# Side-chain swaps in a nanobody against Variovorax lipid A deacylase

Target, lipid A deacylase from Variovorax: MSNALSSPNFSAPWRRSLKAATWLCLGLCLSHAGDTAAQAFAPPDSAFVQAGSSHGTRTLTVGLSWDLPYRWQLGPGELSSYLEASYAYWQIQSADRSGLSHLSQLALVPVLRYRPADGASPWFFETGLGVTATSSVYKTRQKSFSTSFNFSTHLAVGRSFGEQRRHEIALRLEHFSNAGIKHPNPGENFVQIRYARRF

Starting nanobody, numbered sequentially along the chain: QVKLEESGGGLVQAGGSLRLSCAASGRISSIYSMGWFRQTPGKERELVAAIKSTRGPTHYADSVKGRFTISRDNAKSTVYLQMNSLKPEDTAVYYCAAQLFPFAPAYWGPGTQVTVSS

In silico complex, binder last:
Amino acid sequence: MSNALSSPNFSAPWRRSLKAATWLCLGLCLSHAGDTAAQAFAPPDSAFVQAGSSHGTRTLTVGLSWDLPYRWQLGPGELSSYLEASYAYWQIQSADRSGLSHLSQLALVPVLRYRPADGASPWFFETGLGVTATSSVYKTRQKSFSTSFNFSTHLAVGRSFGEQRRHEIALRLEHFSNAGIKHPNPGENFVQIRYARRF
Amino acid sequence: QVKLEESGGGLVQAGGSLRLSCAASGRISSIYSMGWFRQTPGKERELVAAIKSTRGPTHYADSVKGRFTISRDNAKSTVYLQMNSLKPEDTAVYYCAAQLFPFAPAYWGPGTQVTVSS
């Protein structure tokens, strides 16, 4: 009697994965029904959509970002910080070669962003380290994780466009693993492309 | 540990103005978001206004839009609520709240009474 994320509903498991997108709006994403205390205290500064791939796994991610007040000068540029929260749908080529399986992932990732030219450059570089949880343990034909809680680390390069730099395109290289807490821990690397819109 | 202290409450006639202040103190380098809530007896505490330390949208309850203005002094870790055109229905205990990090539990002040007489 187990779901990897301890869901209280025990109806069809794939329908619970679809309802996980609704759950993702709980306290982490904007609600269409209006403002809650959590949303009023943490209104997002941007939203993004992201697509990624790794060895027979494809992902589609949506998320929100909140700028943090921490900034530094670093050499000829500016280092800033933000927090992102996201939901991802993973489509996985299953361990039997004929099928597909799915995962839902939630992530919370602090990110450092560097902009050259004292912050004036439209280009930026990012690195982040965060935590993730998946609806079940990730398994492919070649790999099997051992945990549904994993860490995310990434590097990215991107460029801002448009009025007030409201639009962003980024390329992200992202690694997921449990950092050796439990074995097997082969890890997985994704190449991701992101569009973000600043409000 | 963060401590919040409100000031500026009191009695005012309808149509008048008050300015509330909330200072944060304690072992804190930075506060992400601060805001004001209010509560009348027998009712749930409601959000009045909220502001972030970074550039971004402010939020106001519909009942106070156009009359109340929230502002923040990040260097002093202080938030202000300028309340103009006060109405008797604005009478409540006003609470300051702060978040150190998005999605973190809020810290609350003890509250300050605002009373608007006819």

All structures and outcomes here were computed from models of the binding interface, not measured.

## Thr54Val/Pro57Lys

The Thr54Val/Pro57Lys variant was predicted to gain affinity over the starting nanobody. In CDR2, Val54 lay against the target's Asp67, Leu68 and Pro69 as threonine had, with a methyl replacing the hydroxyl. Pro57 had made no steady contact, whereas Lys57 formed a salt bridge with the target's Asp45. The binder's Arg55 also paired with the target's Asp67, though it came near the like-charged Arg198. The new charge pairs plausibly helped, but neither swap was tested alone. This variant became the baseline.

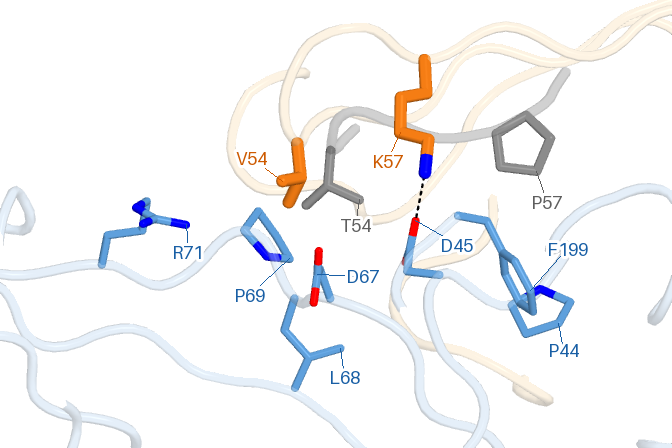
Thr54Val/Pro57Lys near the target's Asp45, Asp67, Leu68 and Pro69, with old side chains gray, new ones orange and target residues blue. Each close-up shows one of several predicted models, with close polar atoms joined by dashes; the description keeps to bonds found in a majority of the models.

## Ser29Ala/Phe103Tyr

Introduced into the baseline, Ser29Ala/Phe103Tyr produced a large loss in predicted binding. In CDR1, position 29 gave up only a glancing contact with the target's Pro69. In CDR3, Phe103 had rested on the target's Ala33, Trp66 and Leu83, while tyrosine kept Trp66 and traded the others for Ala38. A hydroxyl may be unwelcome on this nonpolar surface. Both swaps were dropped.

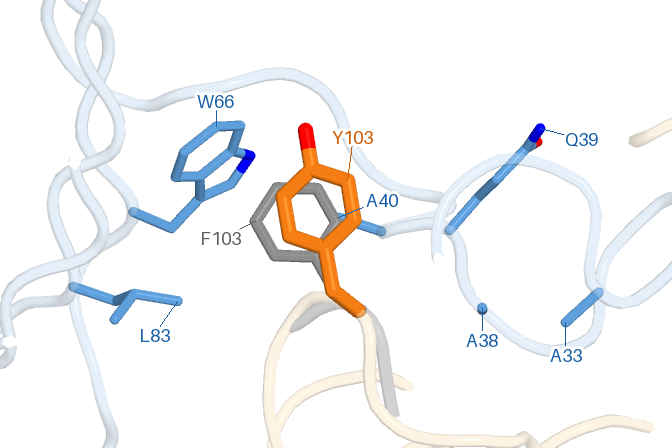
Phe103Tyr among the target's Ala33, Ala38, Trp66 and Leu83.

## Ser33Asp/Lys52Thr

With Ser33Asp/Lys52Thr, binding was expected to fall far below the baseline. Ser33 in CDR1 had touched the target's Phe41 and hydrogen-bonded to its backbone. Lys52 in CDR2 had lain along the target's Ala42 and Pro43, bonding to the Pro43 backbone and pairing with Asp45. Short, neutral Thr52 found no steady partner, and the nanobody docked differently, with Asp33 meeting the target's Arg71. That salt bridge apparently could not make up for the lost contacts, and the baseline stood.

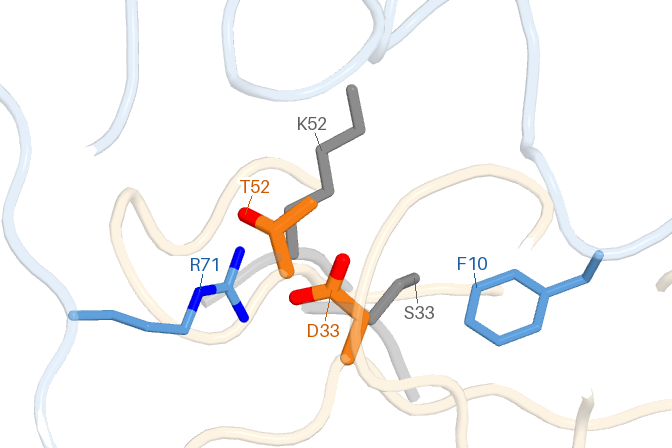
Ser33Asp/Lys52Thr with the target's Phe10 and Arg71, the old binder laid onto the new pose.

## Ser33Thr/Phe103Tyr

The calculations indicated that Ser33Thr/Phe103Tyr strongly disfavored complex formation. No reliable pose emerged, so the new contacts could not be read. Threonine's extra methyl may have crowded the target's Phe41, but Phe103Tyr had now appeared in two heavy losses and was also suspect. Neither swap was kept.

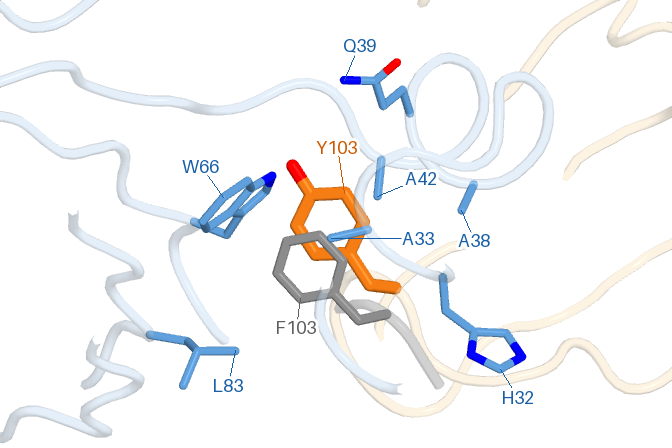
Phe103Tyr near the target's Ala33, Trp66 and Leu83, the variant laid onto the baseline's pose.

## Ser30Ala/Tyr32Leu/Ala50Asn

Predicted affinity after Ser30Ala/Tyr32Leu/Ala50Asn was reduced. In CDR1, Ala30 still grazed the target's Pro69 and Tyr70, and Leu32 met Ala42 and Trp66 as tyrosine had. Asn50 in CDR2 stayed against the target's Phe41 and added a hydrogen bond to its backbone. The binder's Phe103 picked up the target's Ala85 and Leu108, while the binder's Pro102 lost Leu68. These contacts did not clearly explain the decline, and the variant was set aside.

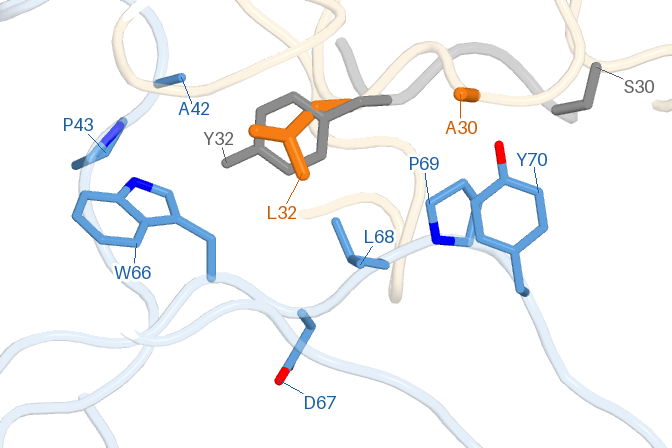
Ser30Ala and Tyr32Leu beside the target's Ala42, Trp66, Pro69 and Tyr70.

## Ser29Val/Gln99Ile/Phe103Thr

The Ser29Val/Gln99Ile/Phe103Thr variant was predicted to lose a great deal of affinity. The model could not place it with confidence. Ser29 had been peripheral, but in CDR3, Gln99 had leaned on the target's Phe41 and Phe103 on Trp66 and Leu83. Threonine offers much less nonpolar surface than phenylalanine, so the CDR3 changes seemed the likelier cause. The baseline was retained.

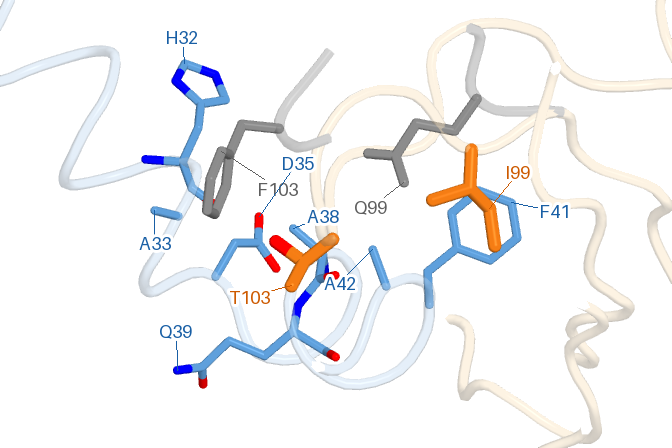
Gln99Ile and Phe103Thr near the target's Ala33, Gln39 and Phe41, the variant laid onto the baseline's pose.

## Ser33Phe/His59Met/Ala97Gln

Placed in the baseline, Ser33Phe/His59Met/Ala97Gln weakened modelled binding. The binder's Ser33 and Ala97 had both sat against the target's Phe41. In a shifted pose, Phe33 met Ala42 instead and Gln97 only brushed Ala40, while Met59 in CDR2 reached the target's Pro43. The binder's Phe37 and Ala50 also lost Phe41, although Phe103 gained it. Larger side chains probably took up the room that the target's ring needed. None of the swaps was carried forward.

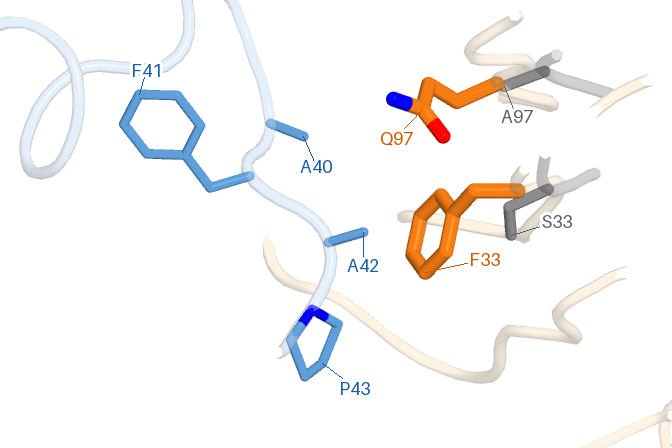
Ser33Phe and Ala97Gln along the target's Ala40, Phe41, Ala42 and Pro43.

## Tyr32Leu/Gly35Thr

Binding of Tyr32Leu/Gly35Thr was expected to decrease relative to the baseline. Leu32 kept the target's Ala42 but lost Trp66, and Thr35, at the end of CDR1, touched the target's Phe41 as lightly as glycine had. The pose moved, taking the framework's Phe37 from the target's Ala37 to Gln39. Leucine may be a poorer partner for tryptophan than an aromatic ring is, though Thr35 could also have caused the shift. Both swaps were discarded.

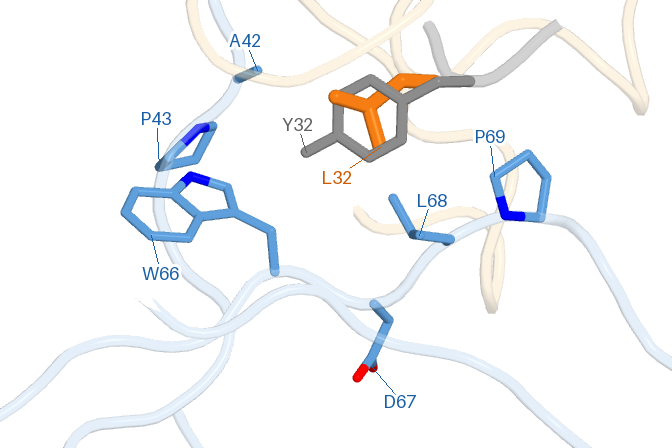
Tyr32Leu near the target's Ala42, Trp66 and Leu68.

## Tyr32Asp/Lys52Tyr

According to the calculations, Tyr32Asp/Lys52Tyr worked strongly against complex formation. No dependable pose was found. The swaps put a carboxylate where a ring had met the target's Ala42 and Trp66, and removed the lysine that had paired with Asp45. Either could have been costly, and the baseline stayed unchanged.

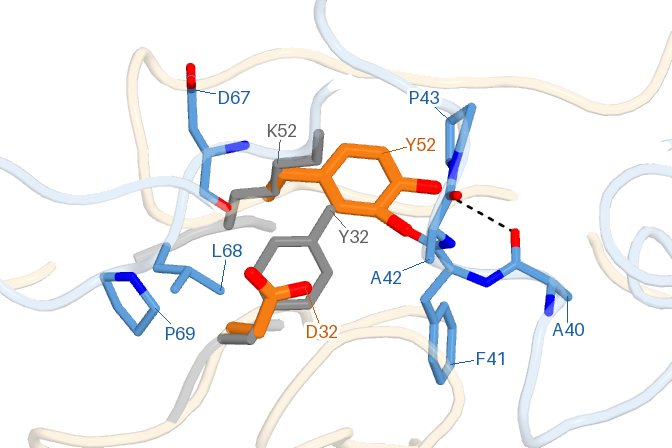
Tyr32Asp/Lys52Tyr with the target's Phe41, Ala42, Pro43 and Leu68.

## Tyr32Glu/Pro102Asn

After Tyr32Glu/Pro102Asn, computed affinity was sharply reduced. The docking was again too uncertain to show contacts. The binder's Tyr32 had touched the target's Trp66, and Pro102 in CDR3 had nestled against Trp66, Leu68 and Leu83. Charged or polar groups are costly to bury on such a surface, and losing proline may also have loosened the loop. The variant was not kept.

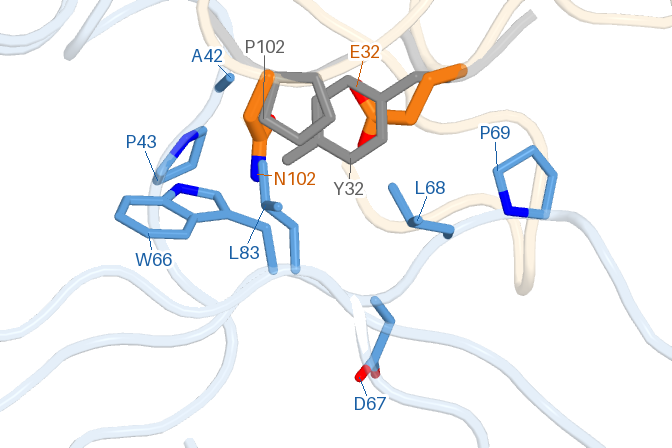
Tyr32Glu/Pro102Asn near the target's Trp66, Leu68 and Leu83, the variant laid onto the baseline's pose.

## Ser29Asp/Ser33Ala/Phe101Leu

The Ser29Asp/Ser33Ala/Phe101Leu variant gained predicted affinity. Asp29 merely skimmed the target's Pro69, like serine before it. The binder's Ala33 gave up serine's hydrogen bond but stayed against the target's Phe41. In CDR3, Leu101 reached the target's Leu68, where phenylalanine had made no steady contact.

New hydrogen bonds to the target's backbone also appeared, from the binder's Gln99 to Gln39 and Phe41, and from its Tyr32 to Ala42. Tyr32 no longer packed against Ala42, and the binder's Phe37 left the target's Ala37. Small size at position 33 thus seemed to matter more than the hydroxyl, although no swap could be credited alone. All three entered the baseline.

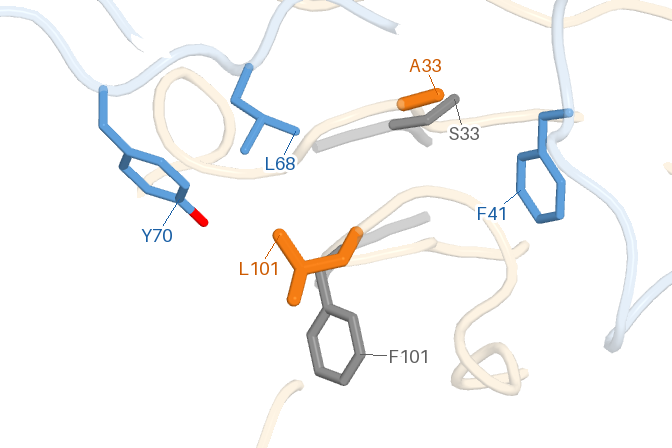
Ser33Ala and Phe101Leu with the target's Phe41, Leu68 and Tyr70.

## Ile31Tyr/Tyr32Phe

Added to the baseline, Ile31Tyr/Tyr32Phe produced a gain in modelled binding. In CDR1, Tyr31 touched the target's Pro69 only lightly, as isoleucine had. Phe32 remained on the target's Trp66 but lost the hydrogen bond to the Ala42 backbone. The contacts did not explain the improvement, though they suggested that position 32 needed its ring more than its hydroxyl. This variant became the baseline.

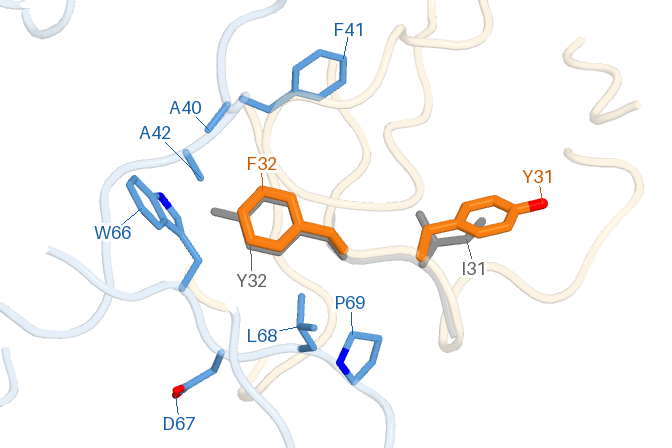
Ile31Tyr/Tyr32Phe beside the target's Ala42, Trp66 and Pro69.

## Ala50Trp/Gln99Tyr

With Ala50Trp/Gln99Tyr, binding was expected to drop well below the baseline. Both original residues had bordered the target's Phe41. As the pose shifted, Trp50 settled on Ala42 and Pro43, and Tyr99 exchanged glutamine's backbone hydrogen bonds to Gln39 and Phe41 for bonding and packing at Ala40. The binder's Ala33 and Phe37 lost Phe41 too. The bulky rings probably displaced it, at a cost that new contacts elsewhere did not repay. Both swaps were dropped.

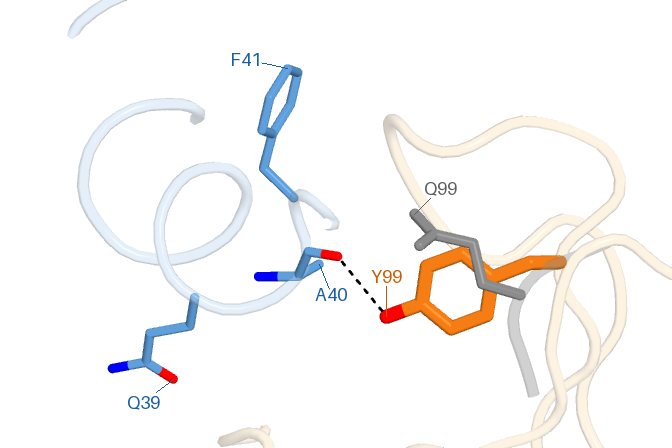
Gln99Tyr beside the target's Gln39, Ala40 and Phe41.

## Asp29Ser/Tyr31Ile/Ala106Pro

The calculations indicated that Asp29Ser/Tyr31Ile/Ala106Pro disfavored complex formation. The first two swaps restored starting residues, with Ser29 making no steady contact and Ile31 still grazing the target's Pro69. In CDR3, Ala106 had packed against the target's Phe41, which proline hardly reached. The binder's Gln99 lost its hydrogen bonds to the target's Gln39 and Phe41, and Ser30 traded a backbone hydrogen bond with the target's Tyr70 for simple packing. Proline may have distorted CDR3, but the reversions could have contributed. The baseline held.

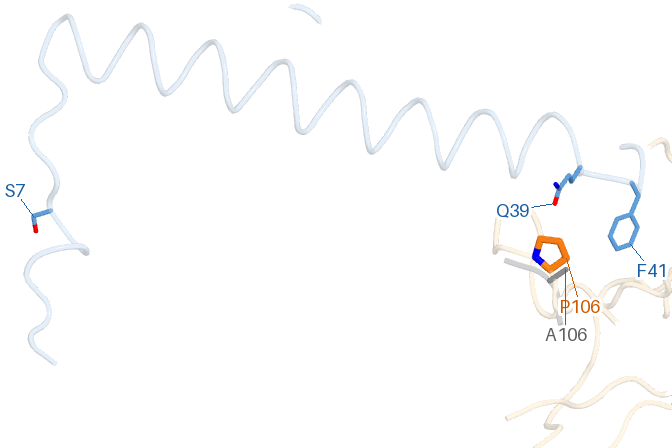
Ala106Pro near the target's Ser7, Gln39 and Phe41.

## Gly35Pro/Pro105Asp

Modelled affinity after Gly35Pro/Pro105Asp was lower. Pro35 met the target's Phe41 more fully than glycine had, while position 105 in CDR3 had no steady partner before or after. However, the pose shifted. The binder's Leu47 and Lys52 gained Phe41 as Phe37 lost it, and the hydrogen bond from Ser30 to the target's Tyr70 disappeared. Filling the space at position 35 may have unseated the ring. Neither swap was adopted.

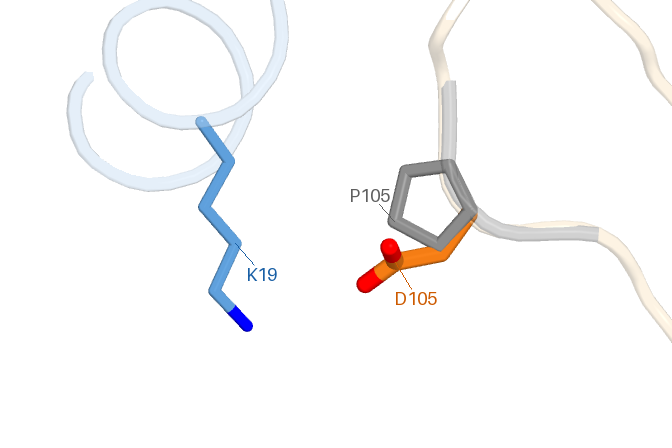
Pro105Asp with the target's Lys19, the old binder laid onto the new pose.

## Gly35Phe/Val54Thr/Ala98Ile

The Gly35Phe/Val54Thr/Ala98Ile variant was predicted to lose affinity. Phe35 spread across the target's Ala40, Phe41 and Ala42, but the pose moved and the binder's Ala33, Phe37 and Ala50 all lost Phe41. Thr54 kept the target's Asp67 and hydrogen-bonded to the Leu68 backbone, giving up valine's packing on Leu68 and Pro69. Ile98 in CDR3 lost alanine's faint touch on Phe41. Every replacement of Gly35 had coincided with a shifted pose, suggesting that this spot needed to stay open. The baseline was kept.

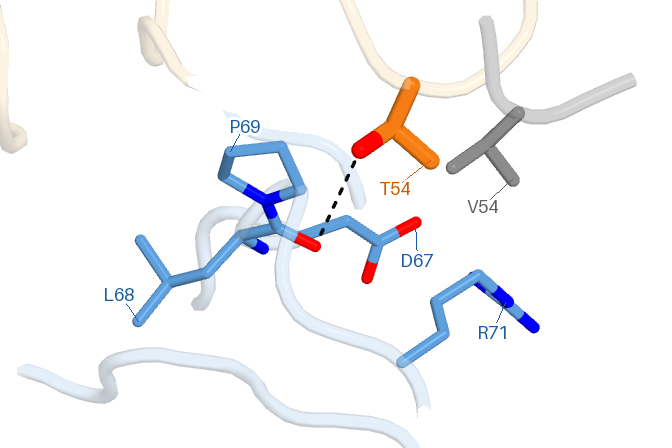
Val54Thr against the target's Asp67, Leu68 and Pro69.

## The final design

The best design carried Ser29Asp/Ile31Tyr/Tyr32Phe/Ser33Ala/Thr54Val/Pro57Lys/Phe101Leu. It was predicted to bind far better than the starting nanobody, with a confidently modelled interface.

Final sequence: QVKLEESGGGLVQAGGSLRLSCAASGRIDSYFAMGWFRQTPGKERELVAAIKSVRGKTHYADSVKGRFTISRDNAKSTVYLQMNSLKPEDTAVYYCAAQLLPFAPAYWGPGTQVTVSS

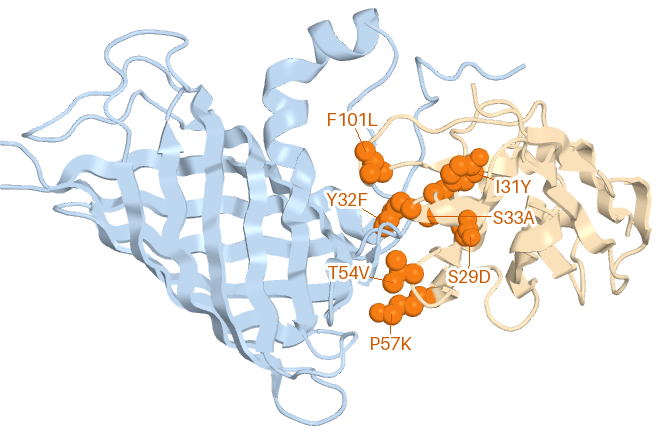
The whole final complex, with the target pale blue, the binder pale orange and side chains that differ from the start as orange spheres.

## What the predictions favored

Because swaps always came in groups, these preferences were inferred from patterns across variants.

Above all, the predictions favored room for the target's Phe41. The binder's Ala33, Gly35, Ala50, Ala97 and Ala106 kept that space open, Phe37 packed against the ring, and Gln99 hydrogen-bonded to the neighboring target backbone.

The target's Trp66, Leu68, Pro69 and Leu83 suited nonpolar partners: aromatic rings at binder positions 32 and 103, proline at 102, leucine at 101 and valine at 54. Its acidic residues suited long, positive side chains in CDR2, with Lys52 and Lys57 meeting Asp45 and Arg55 meeting Asp67.

The changes to avoid, on these predictions, were added bulk around the target's Phe41, acids at binder position 32, polar groups at 102 or 103, and removal of Lys52. A new contact was no guarantee of stronger predicted binding, particularly when the target's Phe41 was displaced to make it.